A tryptophan lay at the floor of the binding site on the target, a eukaryotic peptidylprolyl isomerase, in an aromatic pocket bordered by charged residues and a loop rich in proline and glycine. A 63-residue minibinder was varied against this site. All structures and effects on binding were computed rather than measured, and may be mistaken.

Target sequence: MGVTVKSQQPGDGSTYPKPGDKVTMHYTGTLENGKKFDSSVDRGQPFAVTIGVGQVIKGWDEGVPQMSLGEKAKLTISGDYAYGDRGYPGLIPPNATLIFDVHLLSVNVRSTRQALNIADSTGKEGCLDCSNG

Starting binder: EDEEEDKEMARAFREYNKENGIPIGPGPPTEEDIKAYKANDPEFYRTLKRSYLKIKAERKKKQ

Predicted starting complex, target first:
């Protein structure tokens, strides 16, 4: 019951997300029968989210902090920690166990440009100046 | 035309999640996600469309 994290490829073993950390990852979510219901890999863009604050299902909020930076793991999430007895119409049956293949790409990334831009952000938007050569 | 349906699908998923207390991710796709699925995995796009239609039908029954 809950979430089981089975490491498929170890990460750095020292950088673990904490509640409130911004993470990016690639993932593919399938039902137990192998039917896909979501994938960041198919979209070609990593998924970015703040972990531990309820922006994702409970199984991710508890499972992702168990992964270190760079880790590939399989998360098996019981229905209680996913979409519950309601499921999701047409995608996820009631009480479905979900299987996620997850690759944790970054944790709480600090950007030197973001730090510099905070002081200069009056009336400016976008990265016009950062690409001016 | 197709852009309007993709927008409506994404909005319906987001509103359904909010009404039912479901977290916004990693789950229902955005408009950009739906366009990417349409290009990369058309069979899955049809599954998303079926989900959208079921959500609309359930919302009508509740009202």
């Amino acid at each position: 019951m809950g979430v089981t994290v089975k490491s498929q490829q170890p990460g750095d073993g020292s950088t673990y997300p904490k509640p409130g950390d911004k993470v990016t990852m690639h993932y593919t979510g399938t039902l137990e029968n192998g039917k896909k219901f979501d994938s960041s890999v198919d979209r070609g863009q990593p998924f970015a989210v703040t972990i531990g604050v309820g922006q994702v299902i409970k199984g991710w909020d508890e499972g992702v902090p168990q992964m270190s930076l760079g880790e590939k793991a399989k998360l098996t999430i019981s229905g209680d920690y996913a979409y519950g007895d309601r499921g999701y119409p047409g995608l996820i049956p009631p009480n479905a166990t979900l299987i996620f293949d997850v690759h944790l790409l970054s944790v709480n990334v600090r950007s030197t440009r973001q730090a510099l831009n905070i002081a200069d952000s009056t009336g400016k938007e976008g990265c016009l100046d950062c690409s001016n050569g | 035309e197709d852009e309007e349906e993709d927008k409506e699908m994404a909005r319906a998923f987001r509103e359904y999640n909010k009404e039912n207390g479901i977290p916004i991710g990693p789950g229902p796709p955005t408009e950009e996600d739906i366009k990417a699925y349409k290009a990369n995995d058309p069979e899955f796009y049809r599954t998303l469309k079926r989900s959208y239609l079921k959500i609309k039908a359930e919302r009508k029954k509740k009202q």

The binder had three helices, and the loop between the first two placed Pro26 against the target's Trp60, Tyr27 and Phe100. Helix 1 gathered around target Tyr88, helix 2 faced target Asp38, Asp42 and Arg43, and helix 3 ran past target Phe37 and Pro89. Each variant was made from, and compared with, the best design so far, called the parent.

The first variant changed glycine 27 to leucine, proline 28 to asparagine and isoleucine 55 to valine, and it outperformed the starting design in silico. Gly27 had only grazed target Asp38. Leu27 hydrogen-bonded to that residue through its backbone and settled among target Phe37, Tyr83, Tyr88, Leu91 and Ile92. Binder position 28 made no lasting contact, and Val55 kept target Pro89 but lost Tyr88. Filling a hydrophobic hollow was the likeliest benefit, although the leucine was not tested alone. This variant became the parent.

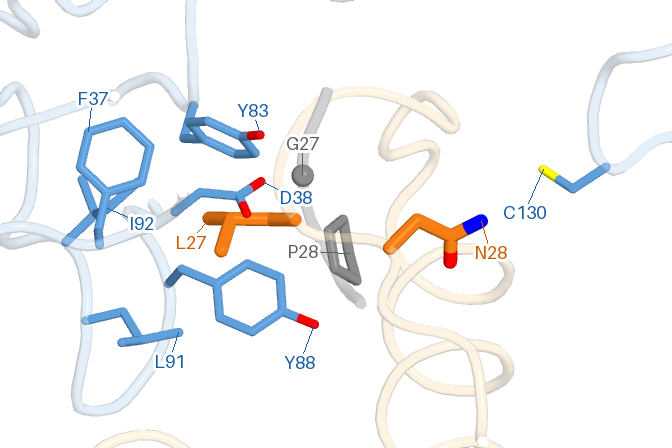
Glycine 27 to leucine and proline 28 to asparagine, with old side chains in gray, new ones in orange and target residues, including Phe37, Tyr83 and Tyr88, in blue. Here and below, any dashes link polar atoms that lie close in one sampled model; the text goes by what most predictions agree on, which may be fewer bonds.

Changing asparagine 40 to arginine left performance in silico about level with the parent. Both residues hydrogen-bonded to the backbone of target Asp42, so the added charge brought no new interaction. The parent was retained.

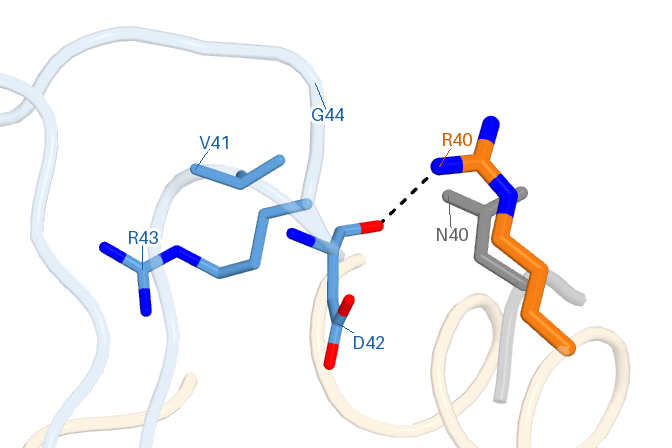
Asparagine 40 to arginine, beside target Asp42 and Arg43.

With aspartate 2 to serine, isoleucine 24 to arginine, asparagine 40 to arginine and aspartate 41 to serine, the next variant outperformed the parent in silico. Arg24 kept the backbone pairing with target Gln55 and added a hydrogen bond to it, while Arg40 lay along target Asp42 to Gly44. Ser41 gave up a salt bridge to target Lys36 but replaced a like-charge approach to Asp42 with a hydrogen bond. Binder position 2 was outside the interface. Reduced repulsion and the new bonds may both have helped, and all four substitutions were carried forward.

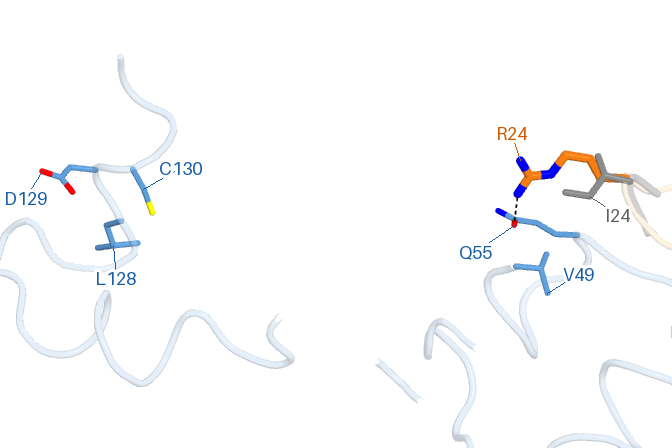
Isoleucine 24 to arginine, near target Val49 and Gln55.

The single substitution of tyrosine 37 to glutamate underperformed in silico. The tyrosine had hydrogen-bonded to target Asp38, Arg43 and the Ser39 backbone. Glutamate formed a salt bridge with Arg43 but brought its negative charge close to target Asp38 and Asp42. Repulsion and the lost bonds probably outweighed the ion pair.

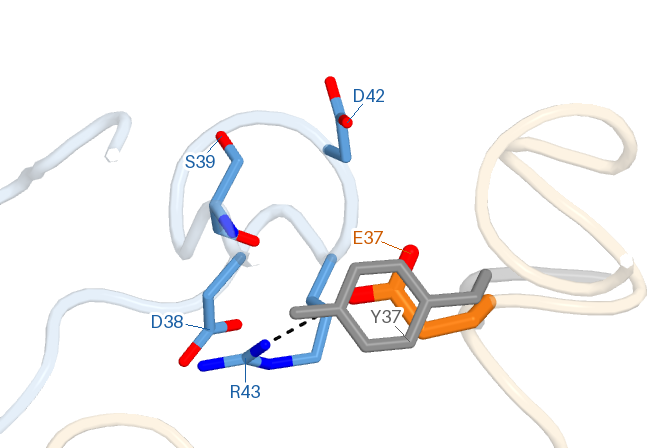
Tyrosine 37 to glutamate, among target Asp38, Ser39, Asp42 and Arg43.

A variant combining phenylalanine 13 to valine, leucine 27 to phenylalanine, aspartate 33 to glutamine and arginine 40 to tyrosine underperformed by a wide margin in silico. It could not be placed reliably on the target. The original residues had engaged target Tyr88, the hydrophobic hollow, Arg43 and Asp42, respectively, so the loss could not be traced to one site.

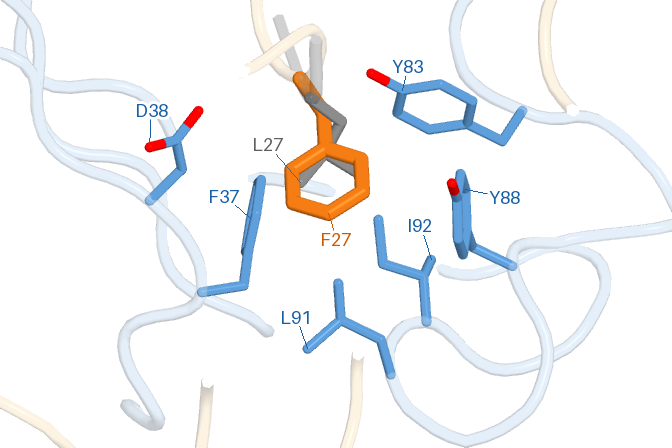
Leucine 27 to phenylalanine, with target Phe37, Tyr83, Tyr88 and Leu91.

Asparagine 20 to glutamine, leucine 27 to methionine, alanine 36 to glutamine and arginine 40 to glutamine together underperformed the parent in silico. Gln20 still reached target Arg86, but Met27 lost leucine's contacts with target Phe37, Asp38 and Ile92. Gln36 and Gln40 merely brushed the region around target Asp42. Looser packing in either area could have accounted for the decline.

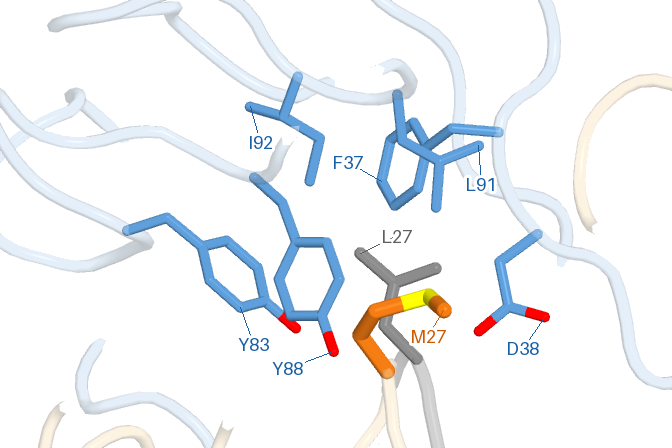
Leucine 27 to methionine, with target Phe37, Asp38, Tyr83 and Ile92.

Another variant carried tyrosine 16 to isoleucine, asparagine 20 to tryptophan, aspartate 33 to glutamine and phenylalanine 44 to tyrosine. In silico it underperformed severely, and its position on the target was uncertain. In the parent, binder Tyr16 and Asn20 had met the target's Arg86 to Pro89 loop, Asp33 had paired with target Arg43, and Phe44 had rested on target Lys36 and Phe37. Their separate roles remained unresolved.

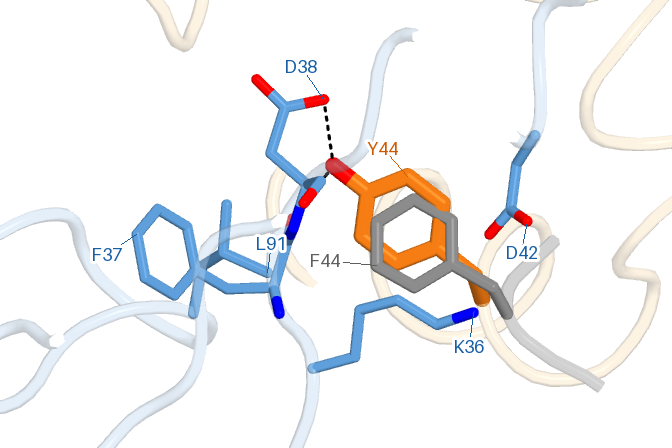
Phenylalanine 44 to tyrosine, near target Lys36 and Phe37.

Changing asparagine 17 to methionine, isoleucine 22 to methionine and alanine 36 to glutamate gave a variant that greatly underperformed in silico. No dependable complex emerged. Binder Asn17 had hydrogen-bonded to target Tyr88, Ile22 had lain against target Tyr83 and Tyr88, and Ala36 had touched target Arg43. Loss of the hydrogen bond and crowding at the alanine site were possible causes.

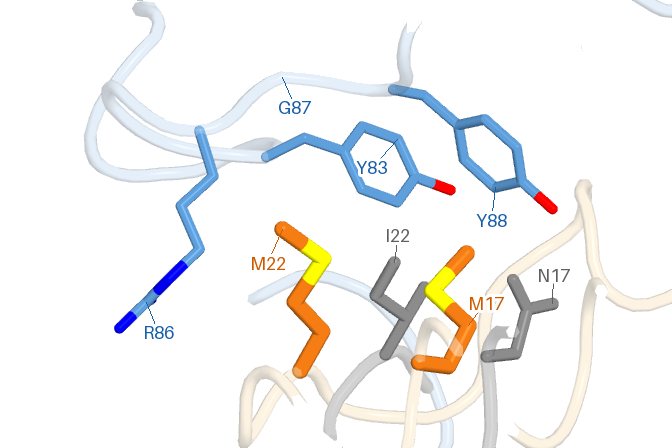
Isoleucine 22 to methionine and asparagine 17 to methionine, beside target Tyr83, Arg86 and Tyr88.

On its own, asparagine 17 to leucine underperformed in silico. Leucine, similar in size but nonpolar, still touched target Tyr88 but could not hydrogen-bond to it. The binder loop also rearranged its backbone bonds, and Ile22 lost contact with that tyrosine. This suggested that the amide helped hold the neighbouring contacts in register.

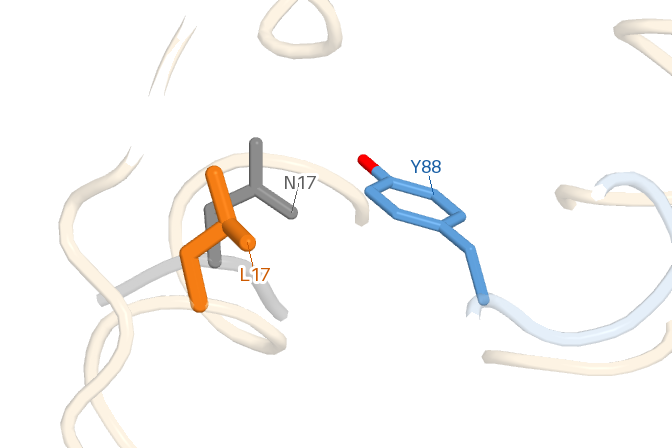
Asparagine 17 to leucine, next to target Tyr88.

Arginine 24 to isoleucine, leucine 27 to glycine, arginine 40 to asparagine and glutamate 43 to aspartate, made together, underperformed in silico. Gly27 left the hollow empty, Ile24 kept only the backbone pairing with target Gln55, and binder Gly25 lost its bond to target Ile57. Asn40 still bonded to target Asp42, and binder position 43 made no stable contact. The result was consistent with a contribution from the earlier loop substitutions.

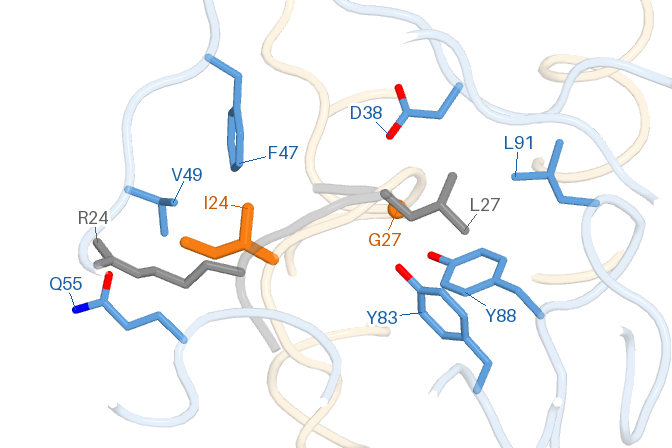
Leucine 27 to glycine and arginine 24 to isoleucine, with target Asp38, Gln55 and Tyr88.

The combination of phenylalanine 13 to valine, arginine 40 to glutamate and phenylalanine 44 to tyrosine underperformed heavily in silico. Its binding geometry was too uncertain to interpret. Valine removed a ring that had met target Tyr88, glutamate put an acid where target Asp42 had been close, and tyrosine added a hydroxyl to the ring beside target Phe37. Any of these might have contributed.

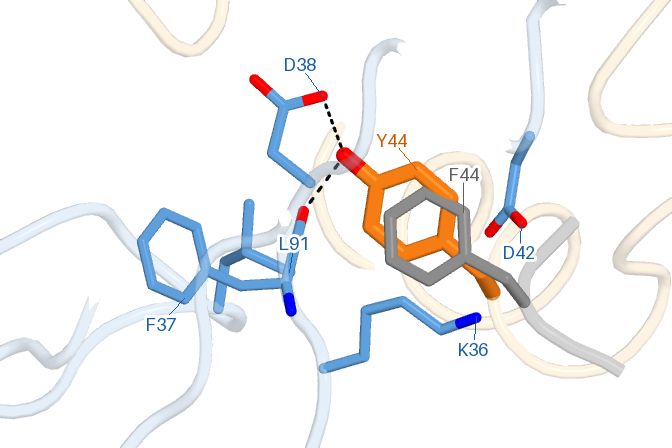
Phenylalanine 44 to tyrosine, with target Lys36, Phe37 and Asp42.

When leucine 27 was changed to tyrosine alone, the variant underperformed in silico. The new ring touched target Asp38, Tyr88 and Leu91 but not Phe37 or Ile92, and the residue's backbone bond moved from Asp38 to target Tyr83. Binder Pro26 lost its own bond to Tyr83. The hollow appeared to suit a compact, branched side chain better than a large, flat one.

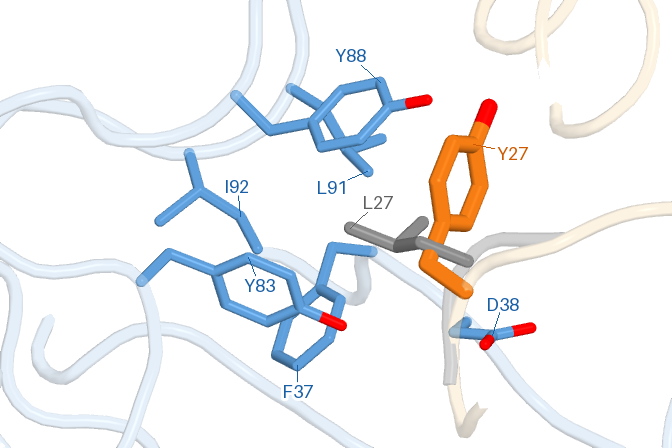
Leucine 27 to tyrosine, among target Phe37, Asp38, Tyr88 and Ile92.

A variant with phenylalanine 13 to tryptophan, tyrosine 16 to serine and asparagine 17 to histidine underperformed sharply in silico. All three original residues had contacted target Tyr88, and binder Tyr16 had also covered target Pro89. Reshaping this cluster probably spoiled its fit, but there was no trustworthy structure to show how.

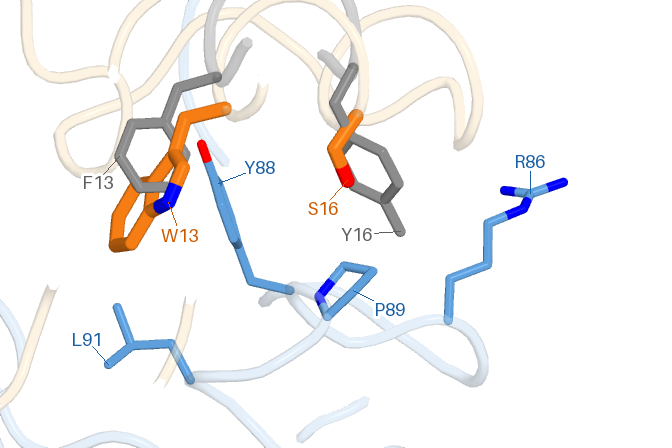
Tyrosine 16 to serine and phenylalanine 13 to tryptophan, around target Tyr88 and Pro89.

The single substitution of glutamate 31 to leucine outperformed the parent in silico. Neither residue at this helix 2 position made a lasting contact with the target, so the contacts did not explain the gain. The variant became the new parent.

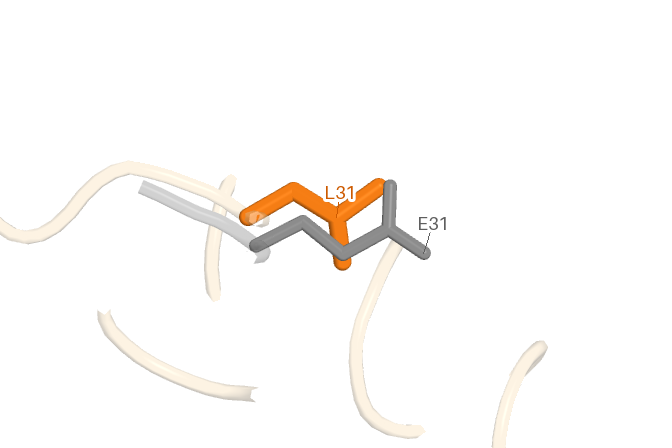
Glutamate 31 to leucine, with no target residue near enough to be drawn.

Asparagine 17 to serine, leucine 27 to phenylalanine and phenylalanine 44 to arginine were then combined, and the variant far underperformed the parent in silico. Ser17 kept the hydrogen bond to target Tyr88 without the packing. Phe27, like tyrosine before it, missed target Phe37 and Ile92. Arg44 bonded to the backbone of target Lys36 but also left Phe37. Uncovering that target ring from both sides may have added to the loss.

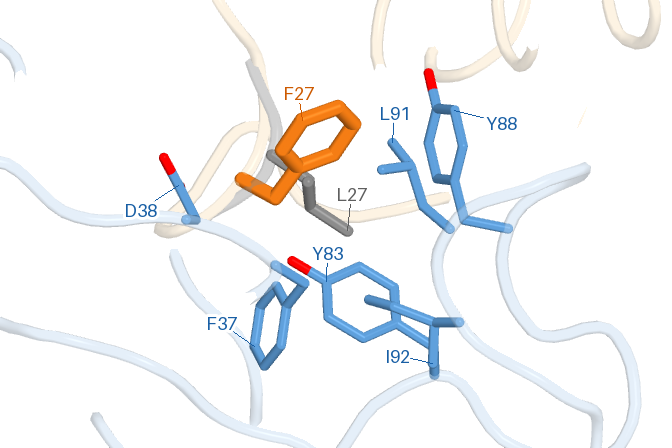
Leucine 27 to phenylalanine, near target Phe37, Tyr88, Leu91 and Ile92.

Aspartate 6 to leucine, alanine 12 to glutamate and lysine 54 to leucine together outperformed the parent in silico. Binder positions 6 and 12 had no regular partner on the target. Leu54 stayed against target Pro89 and dropped lysine's contact with Gly90. A nonpolar side chain may have suited the proline ring, but the contacts gave no clear explanation. All three substitutions were kept.

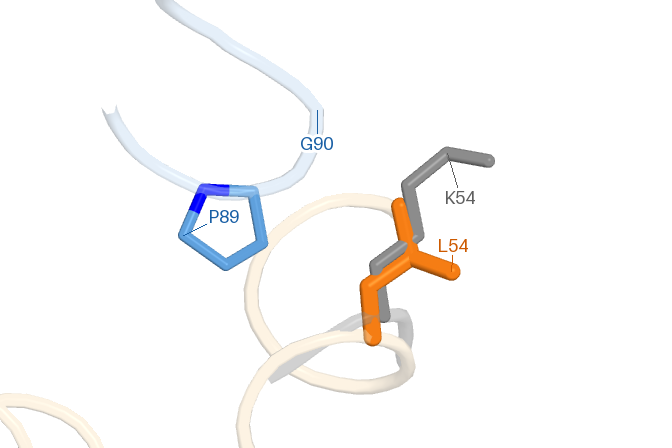
Lysine 54 to leucine, beside target Pro89 and Gly90.

With proline 26 changed to tyrosine, the binder underperformed by a large margin in silico. Proline had nestled against target Tyr27, Asp38, Ile57, Trp60, Tyr83 and Phe100, of which tyrosine retained only Ile57 and Tyr83. The flanking backbone bonds to target Ile57 and Asp38 were also lost. The larger residue apparently could not sit as deeply in the pocket as the small, rigid proline ring.

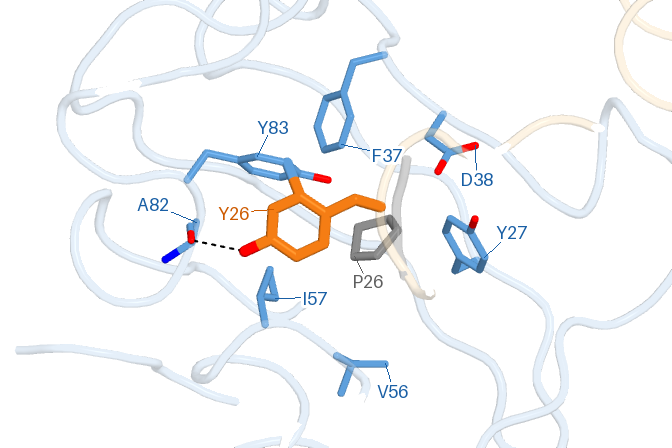
Proline 26 to tyrosine, with target Tyr27, Asp38, Ile57 and Tyr83.

A variant bearing arginine 24 to alanine, arginine 40 to leucine and valine 55 to isoleucine strongly underperformed in silico. Ala24 scarcely reached target Gln55, and Leu40 stayed on target Arg43 without the bond to Asp42, although Ile55 regained target Tyr88. Binder Gly25 picked up a backbone bond to target Gln55, but Pro26 and Leu27 lost theirs to target Tyr83 and Asp38, suggesting a less well seated loop.

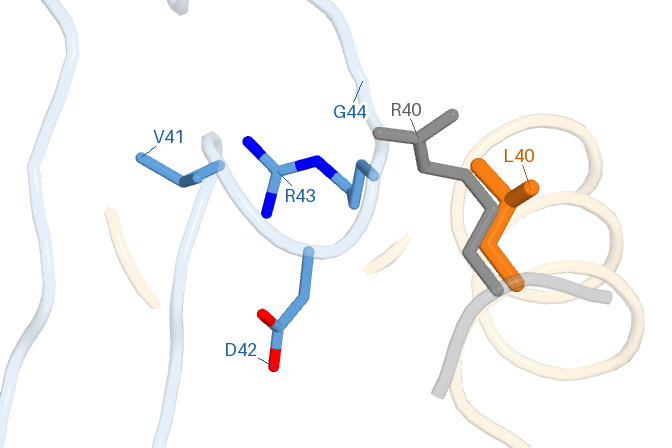
Arginine 40 to leucine, near target Asp42, Arg43 and Gly44.

The best design overall was the parent that carried Leu6, Glu12 and Leu54 on top of Ser2, Arg24, Leu27, Asn28, Leu31, Arg40, Ser41 and Val55. It far outperformed the starting binder in silico, and its interface was predicted with confidence.

Final binder: ESEEELKEMAREFREYNKENGIPRGPLNPTLEDIKAYKARSPEFYRTLKRSYLLVKAERKKKQ

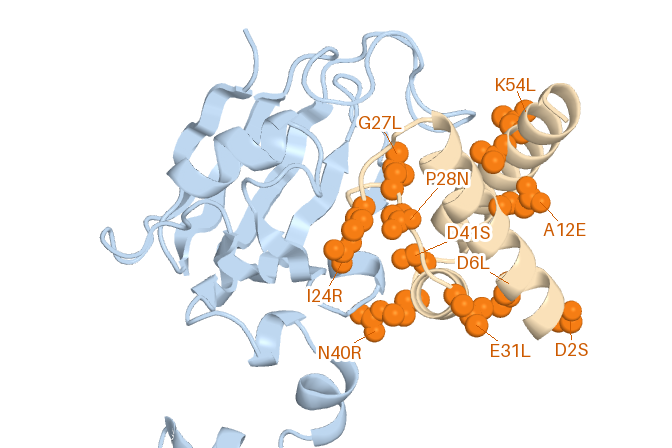
The final complex, with the target in pale blue, the binder in pale orange and side chains that differ from the start as orange spheres.

Against this target, the predictions favoured a binder loop with proline at position 26 in the Trp60 pocket and leucine at 27 in the adjoining hollow, secured by backbone hydrogen bonds to target Gln55, Ile57, Tyr83 and Asp38. Around target Tyr88, they favoured a hydrogen-bonding asparagine at binder position 17, accompanied by Phe13, Tyr16 and Ile22. At the charged edge, they preferred a neutral, hydrogen-bonding tyrosine at binder position 37. The best design also set Arg24 against target Gln55, Asp33 against Arg43, Ser41 against Asp42, Phe44 against Phe37, and Leu54 and Val55 against Pro89. Evidence for these, as for positions 13, 16 and 22, came only from combined substitutions. Arg40 made no clear difference alone, whereas Leu31 helped without a steady target contact.

The predictions disfavoured tyrosine in place of the pocket proline, an aromatic ring at binder position 27, and a nonpolar leucine at 17. They also argued against an acid close to target Asp38 and Asp42, even one that gained a salt bridge to Arg43.